# Stepwise mutation of a minibinder against an Aspergillus DUF3786 protein

The target is a DUF3786 domain-containing protein from Aspergillus, and the sequence used may represent one domain of it. The site consists of a strand near the N-terminus and the surrounding helices, including one near the C-terminus.

Target sequence: MSTDLYTIRAWEQISYLCPQSSQDHVREVWNLILKPVFPHVSIDGEFFTVTNEDDQDRFPQIAVANPIGRFPTVPLFKVYCIGFPAPDTDMWKELEDAVQLDLLEASSLLEGKPRASLFAAIAIGPLVRFYRLDEEDYFCYVEYRDRDAYDIHRDFNVIVEHLLQIRGAMA

Starting design, a 72-residue minibinder: NDNEYPVYAIHETKDGIIKLVRADVTKNDDGSKDIEITIMDVDTREETIKYYTLENSDDVDDIEEVIKEALQ

Folding the sequences together gives this model.
Amino acid sequence: MSTDLYTIRAWEQISYLCPQSSQDHVREVWNLILKPVFPHVSIDGEFFTVTNEDDQDRFPQIAVANPIGRFPTVPLFKVYCIGFPAPDTDMWKELEDAVQLDLLEASSLLEGKPRASLFAAIAIGPLVRFYRLDEEDYFCYVEYRDRDAYDIHRDFNVIVEHLLQIRGAMA
Amino acid sequence: NDNEYPVYAIHETKDGIIKLVRADVTKNDDGSKDIEITIMDVDTREETIKYYTLENSDDVDDIEEVIKEALQ
């Protein structure tokens, strides 16, 4: 019978993730998490794409797209991976401002109606926050249980639940 | 305390039902493992908890096979 089981086997890599982890380590962990949650292989064909994007003027990102959906060439979800050395100050605001601009640019590429929400995550070492740019271009945290930041060691199951909610919004 | 890190899995049927599975593994002093399988339907949030024990001294541990049995 056709059923799929996707095991997330990233836990050893997650156990070593810390604020001093390199950008490459943060991105490795997130690839290992995202690929099972957004599978690209199904019985009848591809379902999602999870690809690394490197842009010299932007932070390293992982782009998630639904190639059989309404916007097959626009990644509706991006994870921005930040490692050590990080900027010395509170860099959440700087990163959030940059991500908001990136999502607004992507939103301008969505033609016709109805518009789609765009999603982002900013992962700094072991910490992650989730964001949405809605159909009215309003940028906000994706709230879950009145929290806006999650620790991958403490909150892994909640993080996976967030990812599944984003997946459902993209399908 | 000899808890191992949890193993997570996503079970999806062709009907589009998605379940989040967490396997919490505790290794006992005699080498056996106690496995607590929590299965949650992502849409309804209903949870089912199942308990297993694996004898470990001569057997290959396969947490994924326990998850598959729990989902049957």

All structures and binding outcomes here come from computational modelling, and none is measured. In the starting model, binder strand 1 pairs with the target strand running from T3 to I8. Binder strands 2 to 4 reach the target's C-terminal helix, and binder helix 1 lies against target L5, T7 and R9. Each step applies one or more mutations to the best design so far and is compared with that design.

## 1. T13I

T13I appears detrimental to binding in the prediction. Binder T13, on strand 1, only grazes target T3, and with isoleucine there the complex cannot be modelled reliably. The mutation replaces a hydroxyl group with a larger nonpolar one, but so faint a contact does not explain the loss. The starting design is retained.

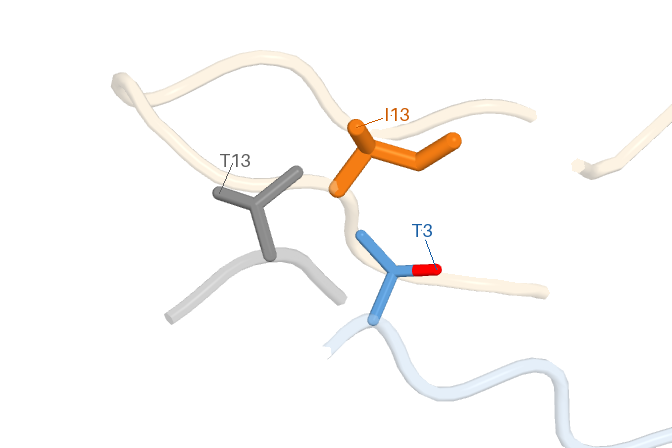
T13I near target T3, overlaid on the earlier design's pose, with the old side chain in gray, the new one in orange and target residues in blue. Throughout, dashed lines are the polar contacts of just the one model drawn; only those that persist from model to model count as bonds in the text.

## 2. Y8A

Y8A, applied to this binder, yields a predicted affinity about equal to that of the starting design. Binder Y8, on strand 1, makes a backbone hydrogen bond with target I8 and rests its ring against target I8, F156 and N157. Alanine keeps the hydrogen bond but touches only F156 with its side chain. Meanwhile, binder V7, I10 and T13 gain contacts with target W11, V160 and T3, respectively, which may offset the missing ring. The mutation is not kept.

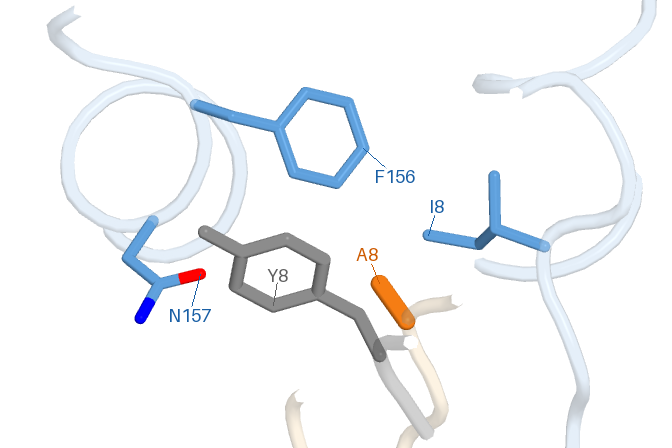
Y8A with target I8, F156 and N157.

## 3. Y8W

Introduced into this binder, Y8W is a predicted improvement for binding. Tryptophan preserves the backbone hydrogen bond with target I8 and the packing against I8, F156 and N157, while binder L20 gains a contact with target N157. Since the partners of position 8 are unchanged, the benefit plausibly comes from the broader indole ring covering them more fully. Y8W is carried forward.

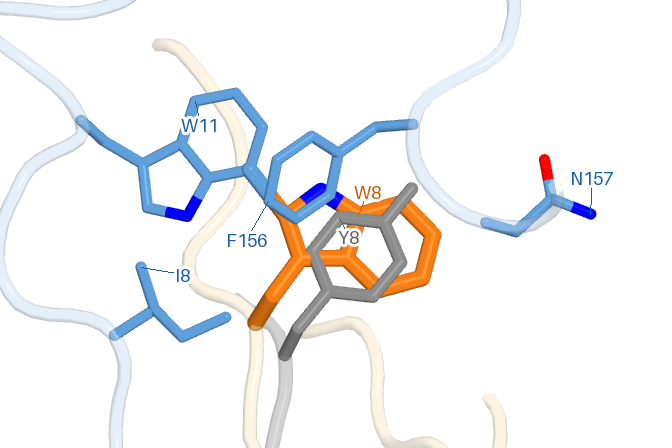
Y8W with target I8, W11, F156 and N157.

## 4. E12D

E12D appears beneficial to binding in the model. Binder E12, on strand 1, makes a backbone hydrogen bond with target D4 and a salt bridge with target R167. It also touches target I43 and lies close to the negatively charged target D44. The shorter aspartate keeps the hydrogen bond and salt bridge but no longer approaches I43 or D44. Relief of charge repulsion is a likely explanation, apparently outweighing the loss of the I43 contact and of that between binder L20 and target N157. E12D is carried forward.

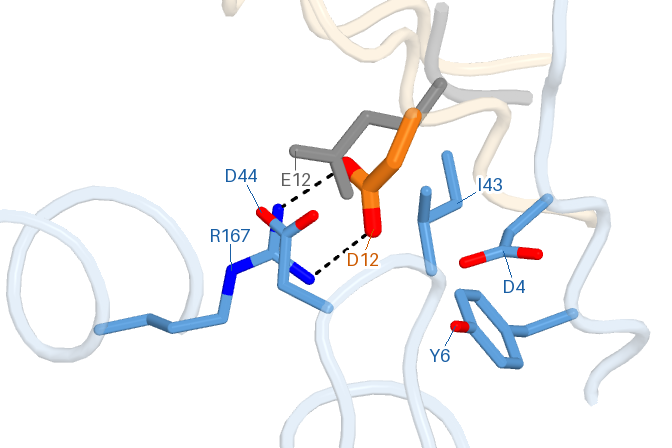
E12D with target D4, Y6, I43, D44 and R167.

## 5. L20Q+D61H

L20Q+D61H, applied to this binder, yields a much looser predicted binder of the target. Binder L20, on strand 2, lies against target V160, and binder D61, on helix 1, forms a salt bridge with target R9. The variant has no dependable modelled arrangement. Glutamine brings a polar amide to a hydrophobic contact, and histidine removes the negative charge that complements R9. Either could be responsible, and both are discarded.

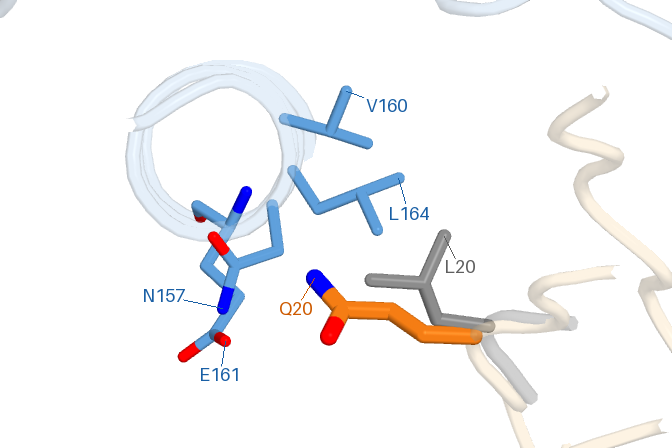
L20Q with target N157, V160, E161 and L164, overlaid on the earlier design's pose.

## 6. A9R

Introduced into this binder, A9R is a large setback for predicted binding. Binder A9 sits in the paired stretch of strand 1, with its methyl group against target L5. With arginine there, the binder's placement becomes uncertain. A long, charged side chain probably fits poorly beside this leucine and may disturb the strand pairing. Alanine is retained.

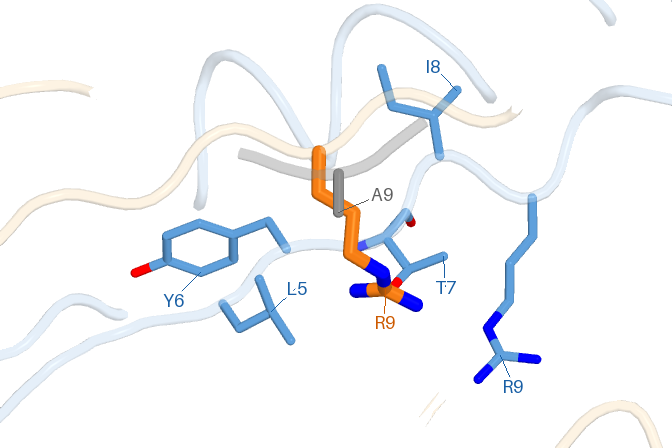
A9R with target L5, Y6, T7, I8 and R9, overlaid on the earlier design's pose.

## 7. P6I

P6I appears beneficial to modelled binding. In the best design so far, binder P6 on strand 1 makes only marginal contact with target W11, whereas isoleucine settles against it. The branched hydrocarbon side chain suits a tryptophan ring, and isoleucine is also generally better suited to a strand than proline. Both properties may contribute. P6I joins Y8W and E12D in the design.

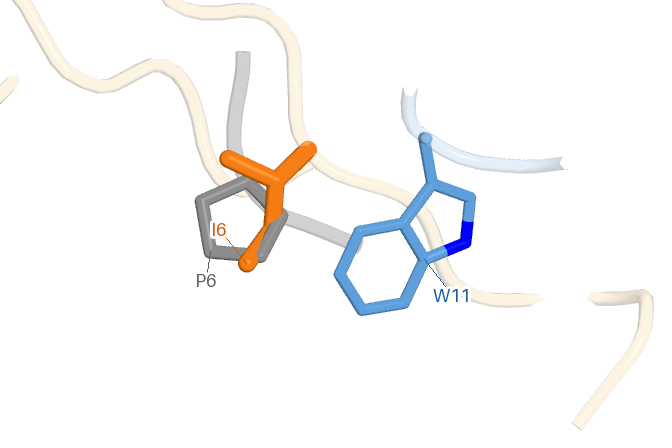
P6I with target W11.

## 8. V60L

V60L, applied to this binder, yields a far weaker predicted interaction with the target. Binder V60, on helix 1, just brushes target R9, and leucine does the same. The contacts do not account for so large a change. Valine is retained.

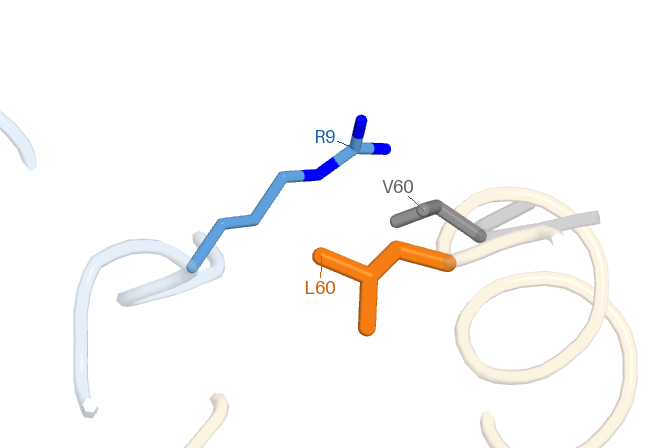
V60L with target R9.

## 9. I10K

Introduced into this binder, I10K is a major predicted setback for binding. Binder I10, on strand 1, makes a backbone hydrogen bond with target Y6 and sets its side chain against target V37 and L164. The lysine variant cannot be placed on the target with confidence. Burying a charge among these hydrophobic residues is expected to be costly, which probably explains the result. The mutation is discarded.

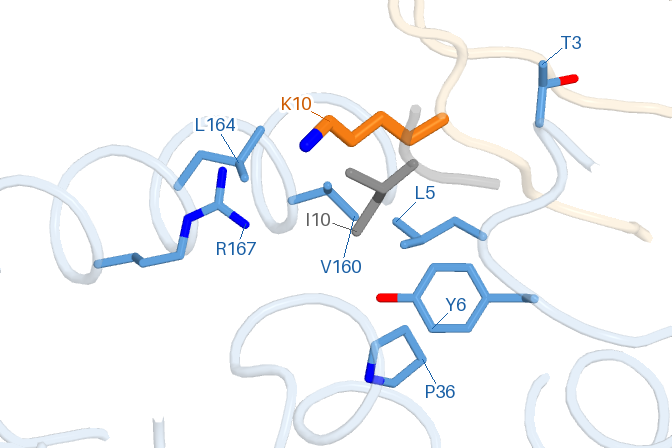
I10K with target T3, L5, Y6, P36, V160, L164 and R167, overlaid on the earlier design's pose.

## 10. I10V

I10V appears strongly detrimental to binding in the prediction. Valine preserves the backbone hydrogen bond with target Y6 but, being one carbon smaller than isoleucine, loses the contacts with target V37 and L164. A hydrogen bond gained between binder E64 and target T7 does not compensate. Together with step 9, this suggests that position 10 needs both hydrophobic character and sufficient reach. Isoleucine is retained.

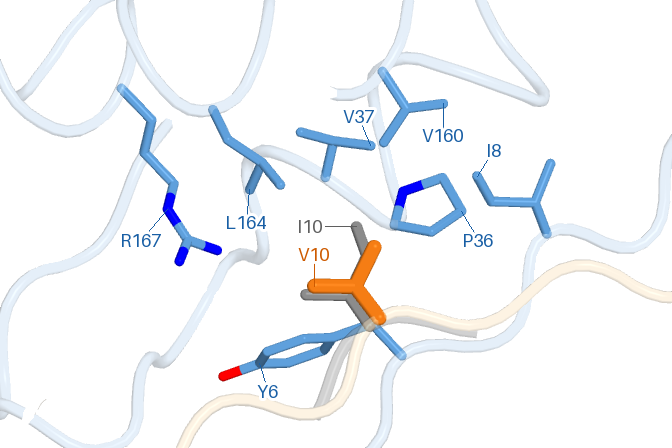
I10V with target Y6, I8, P36, V37, V160, L164 and R167.

## 11. I6F+L71V

I6F+L71V, applied to this binder, yields a markedly looser binder in the model. Although larger than isoleucine, phenylalanine at binder position 6 only skims target W11. On helix 1, binder L71 has a faint contact with target L5, and valine has no persistent target contact. Binder E64 again gains a hydrogen bond to target T7. A poorer fit against W11 may contribute, but the two mutations cannot be separated. Neither is kept.

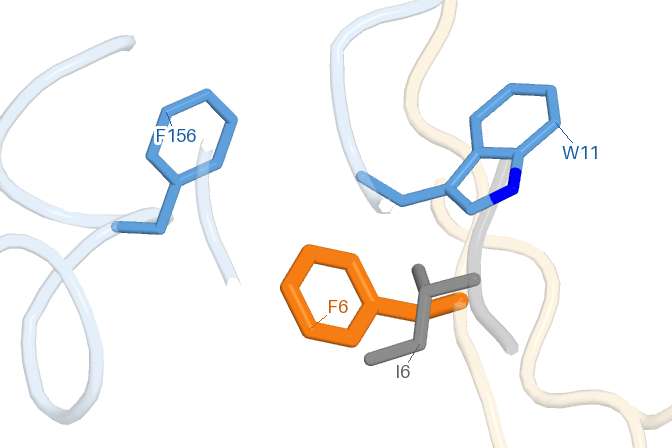
I6F with target W11 and F156.

## 12. K14R+D15P

Introduced into this binder, K14R+D15P is a substantial setback for predicted binding. Both positions lie in the loop after strand 1. Binder K14 rests against target I43, whereas arginine loses this contact and brings its positive charge close to target R167. Neither aspartate nor proline at position 15 makes lasting contact with the target, although proline restricts the backbone and could reshape the loop. Repulsion, lost packing and loop geometry are all possible causes. The pair is discarded.

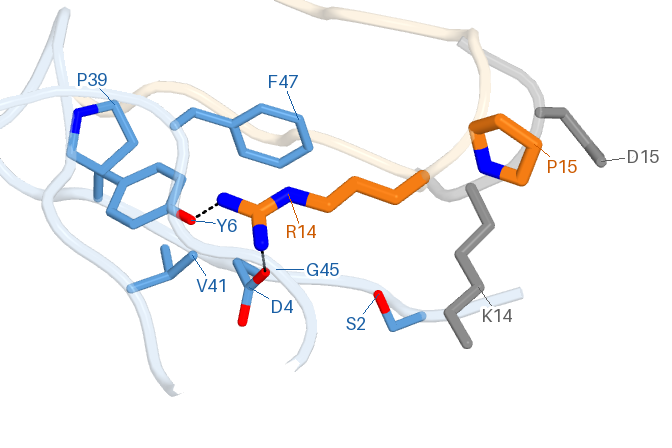
K14R+D15P with target S2, D4, Y6, P39, V41, G45 and F47.

## 13. W8Y

W8Y appears detrimental to computed binding. The restored tyrosine keeps the backbone hydrogen bond with target I8 and the packing against I8 and F156, but loses tryptophan's contact with target N157. The hydrogen bond between binder E64 and target T7 also appears here. The result agrees with step 3, so the preference for tryptophan over tyrosine holds after E12D and P6I. W8 is retained.

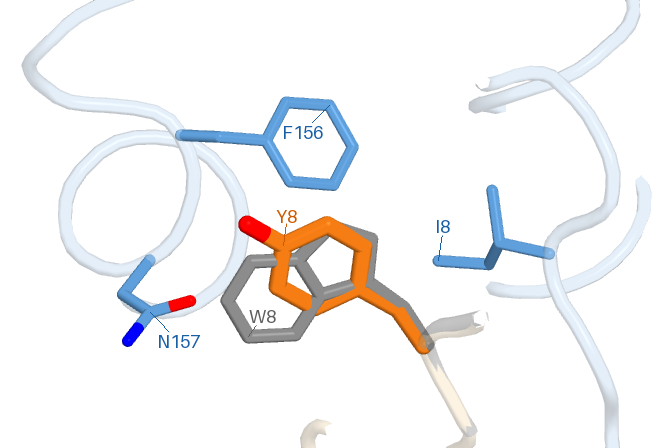
W8Y with target I8, F156 and N157.

## 14. I6S+K68A

I6S+K68A, applied to this binder, yields a looser predicted binder of the target. Serine at binder position 6 scarcely reaches target W11. On helix 1, binder K68 lies against target L5, presumably through its hydrocarbon stem, and alanine leaves only a trace of that contact. Binder E64 once more gains its hydrogen bond to target T7. Both mutations reduce nonpolar packing, so the loss cannot be assigned to either alone. Neither is kept.

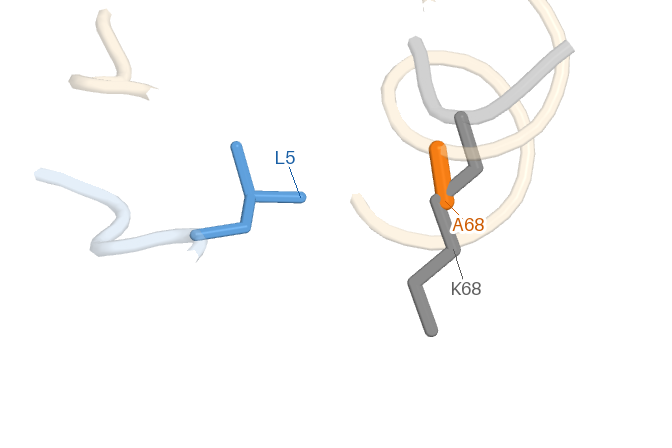
K68A with target L5.

## 15. R22E+M40K

Introduced into this binder, R22E+M40K is an improvement for predicted binding. Binder R22, on strand 2, has no persistent target contact, whereas glutamate forms a hydrogen bond with target N157. Binder M40, on strand 3, lies against target E161, and lysine turns this contact into a salt bridge. Binder E4 also gains a hydrogen bond, involving backbone, with target W11. Both new side chains complement polar residues on the target's C-terminal helix, though their separate contributions are unknown. Both are carried forward.

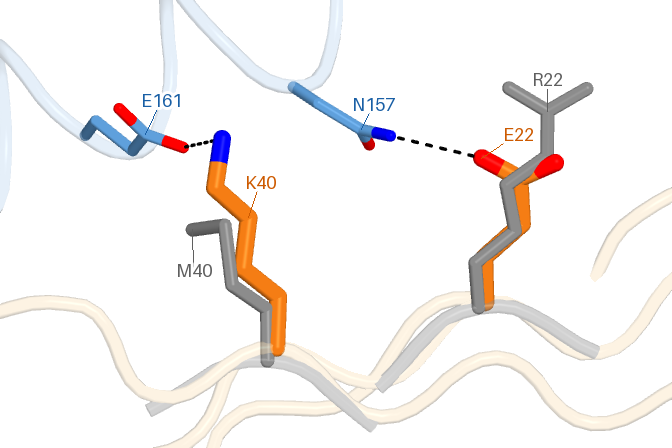
R22E+M40K with target N157 and E161.

## 16. R45Q+V60L

R45Q+V60L appears inconsequential for binding in the model. Binder R45, on strand 4, forms a salt bridge with target E161, which glutamine replaces with a hydrogen bond. Leucine at binder position 60, like valine, only grazes target R9. V60L alone is strongly unfavorable in step 8, so R45Q may compensate, or the mutations added in step 15 may change its effect. The contacts do not distinguish these possibilities, and the pair is not kept.

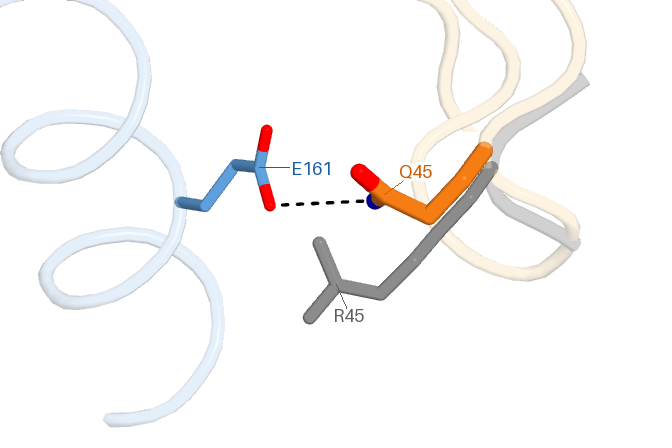
R45Q with target E161.

## Final design

The best design overall is that of step 15, which carries P6I+Y8W+E12D+R22E+M40K. Its predicted binding is far better than that of the starting design, and its interface is modelled with confidence.

Final sequence: NDNEYIVWAIHDTKDGIIKLVEADVTKNDDGSKDIEITIKDVDTREETIKYYTLENSDDVDDIEEVIKEALQ

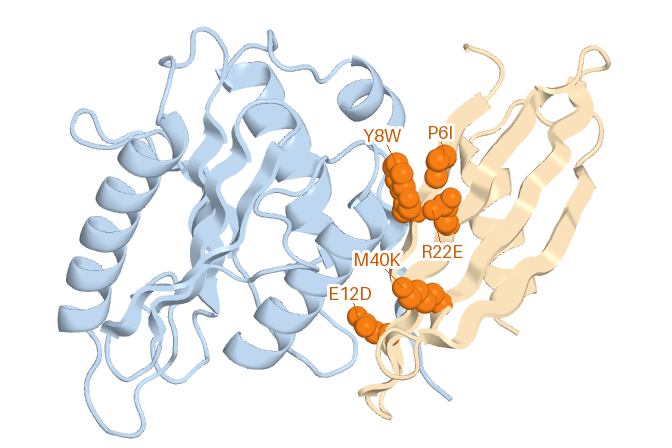
The final complex, with the target in pale blue, the binder in pale orange and side chains that differ from the start as orange spheres.

## What the predictions favor

The predictions favor a binder strand that pairs with the target's N-terminal strand, with binder positions 8, 10 and 12 making backbone hydrogen bonds to target I8, Y6 and D4. Along this strand, they favor isoleucine at position 6 against target W11, and tryptophan at position 8 against target I8, W11, I14, F156 and N157. Alanine suits position 9, beside target L5. Position 10 calls for a hydrophobic side chain with the reach of isoleucine, which in the final model touches target I8, V37, V160 and L164. At position 12, the short aspartate pairs with target R167 while staying clear of target D44.

Around this core, the favored design matches the target's polar groups, with binder E22 at N157, binder K40 and R45 at E161, and binder D61 and E64 at R9. It also keeps binder K14 against target I43, binder L20 against V160, and binder I67 and K68 against L5. The evidence for these surrounding positions is weaker, because they are mutated only in pairs or not at all.

The predictions disfavor a long, positively charged side chain at position 9 or 10, shortening I10 to valine, and isoleucine at position 13. V60L warrants caution, since it is unfavorable alone and roughly neutral with R45Q in a later design.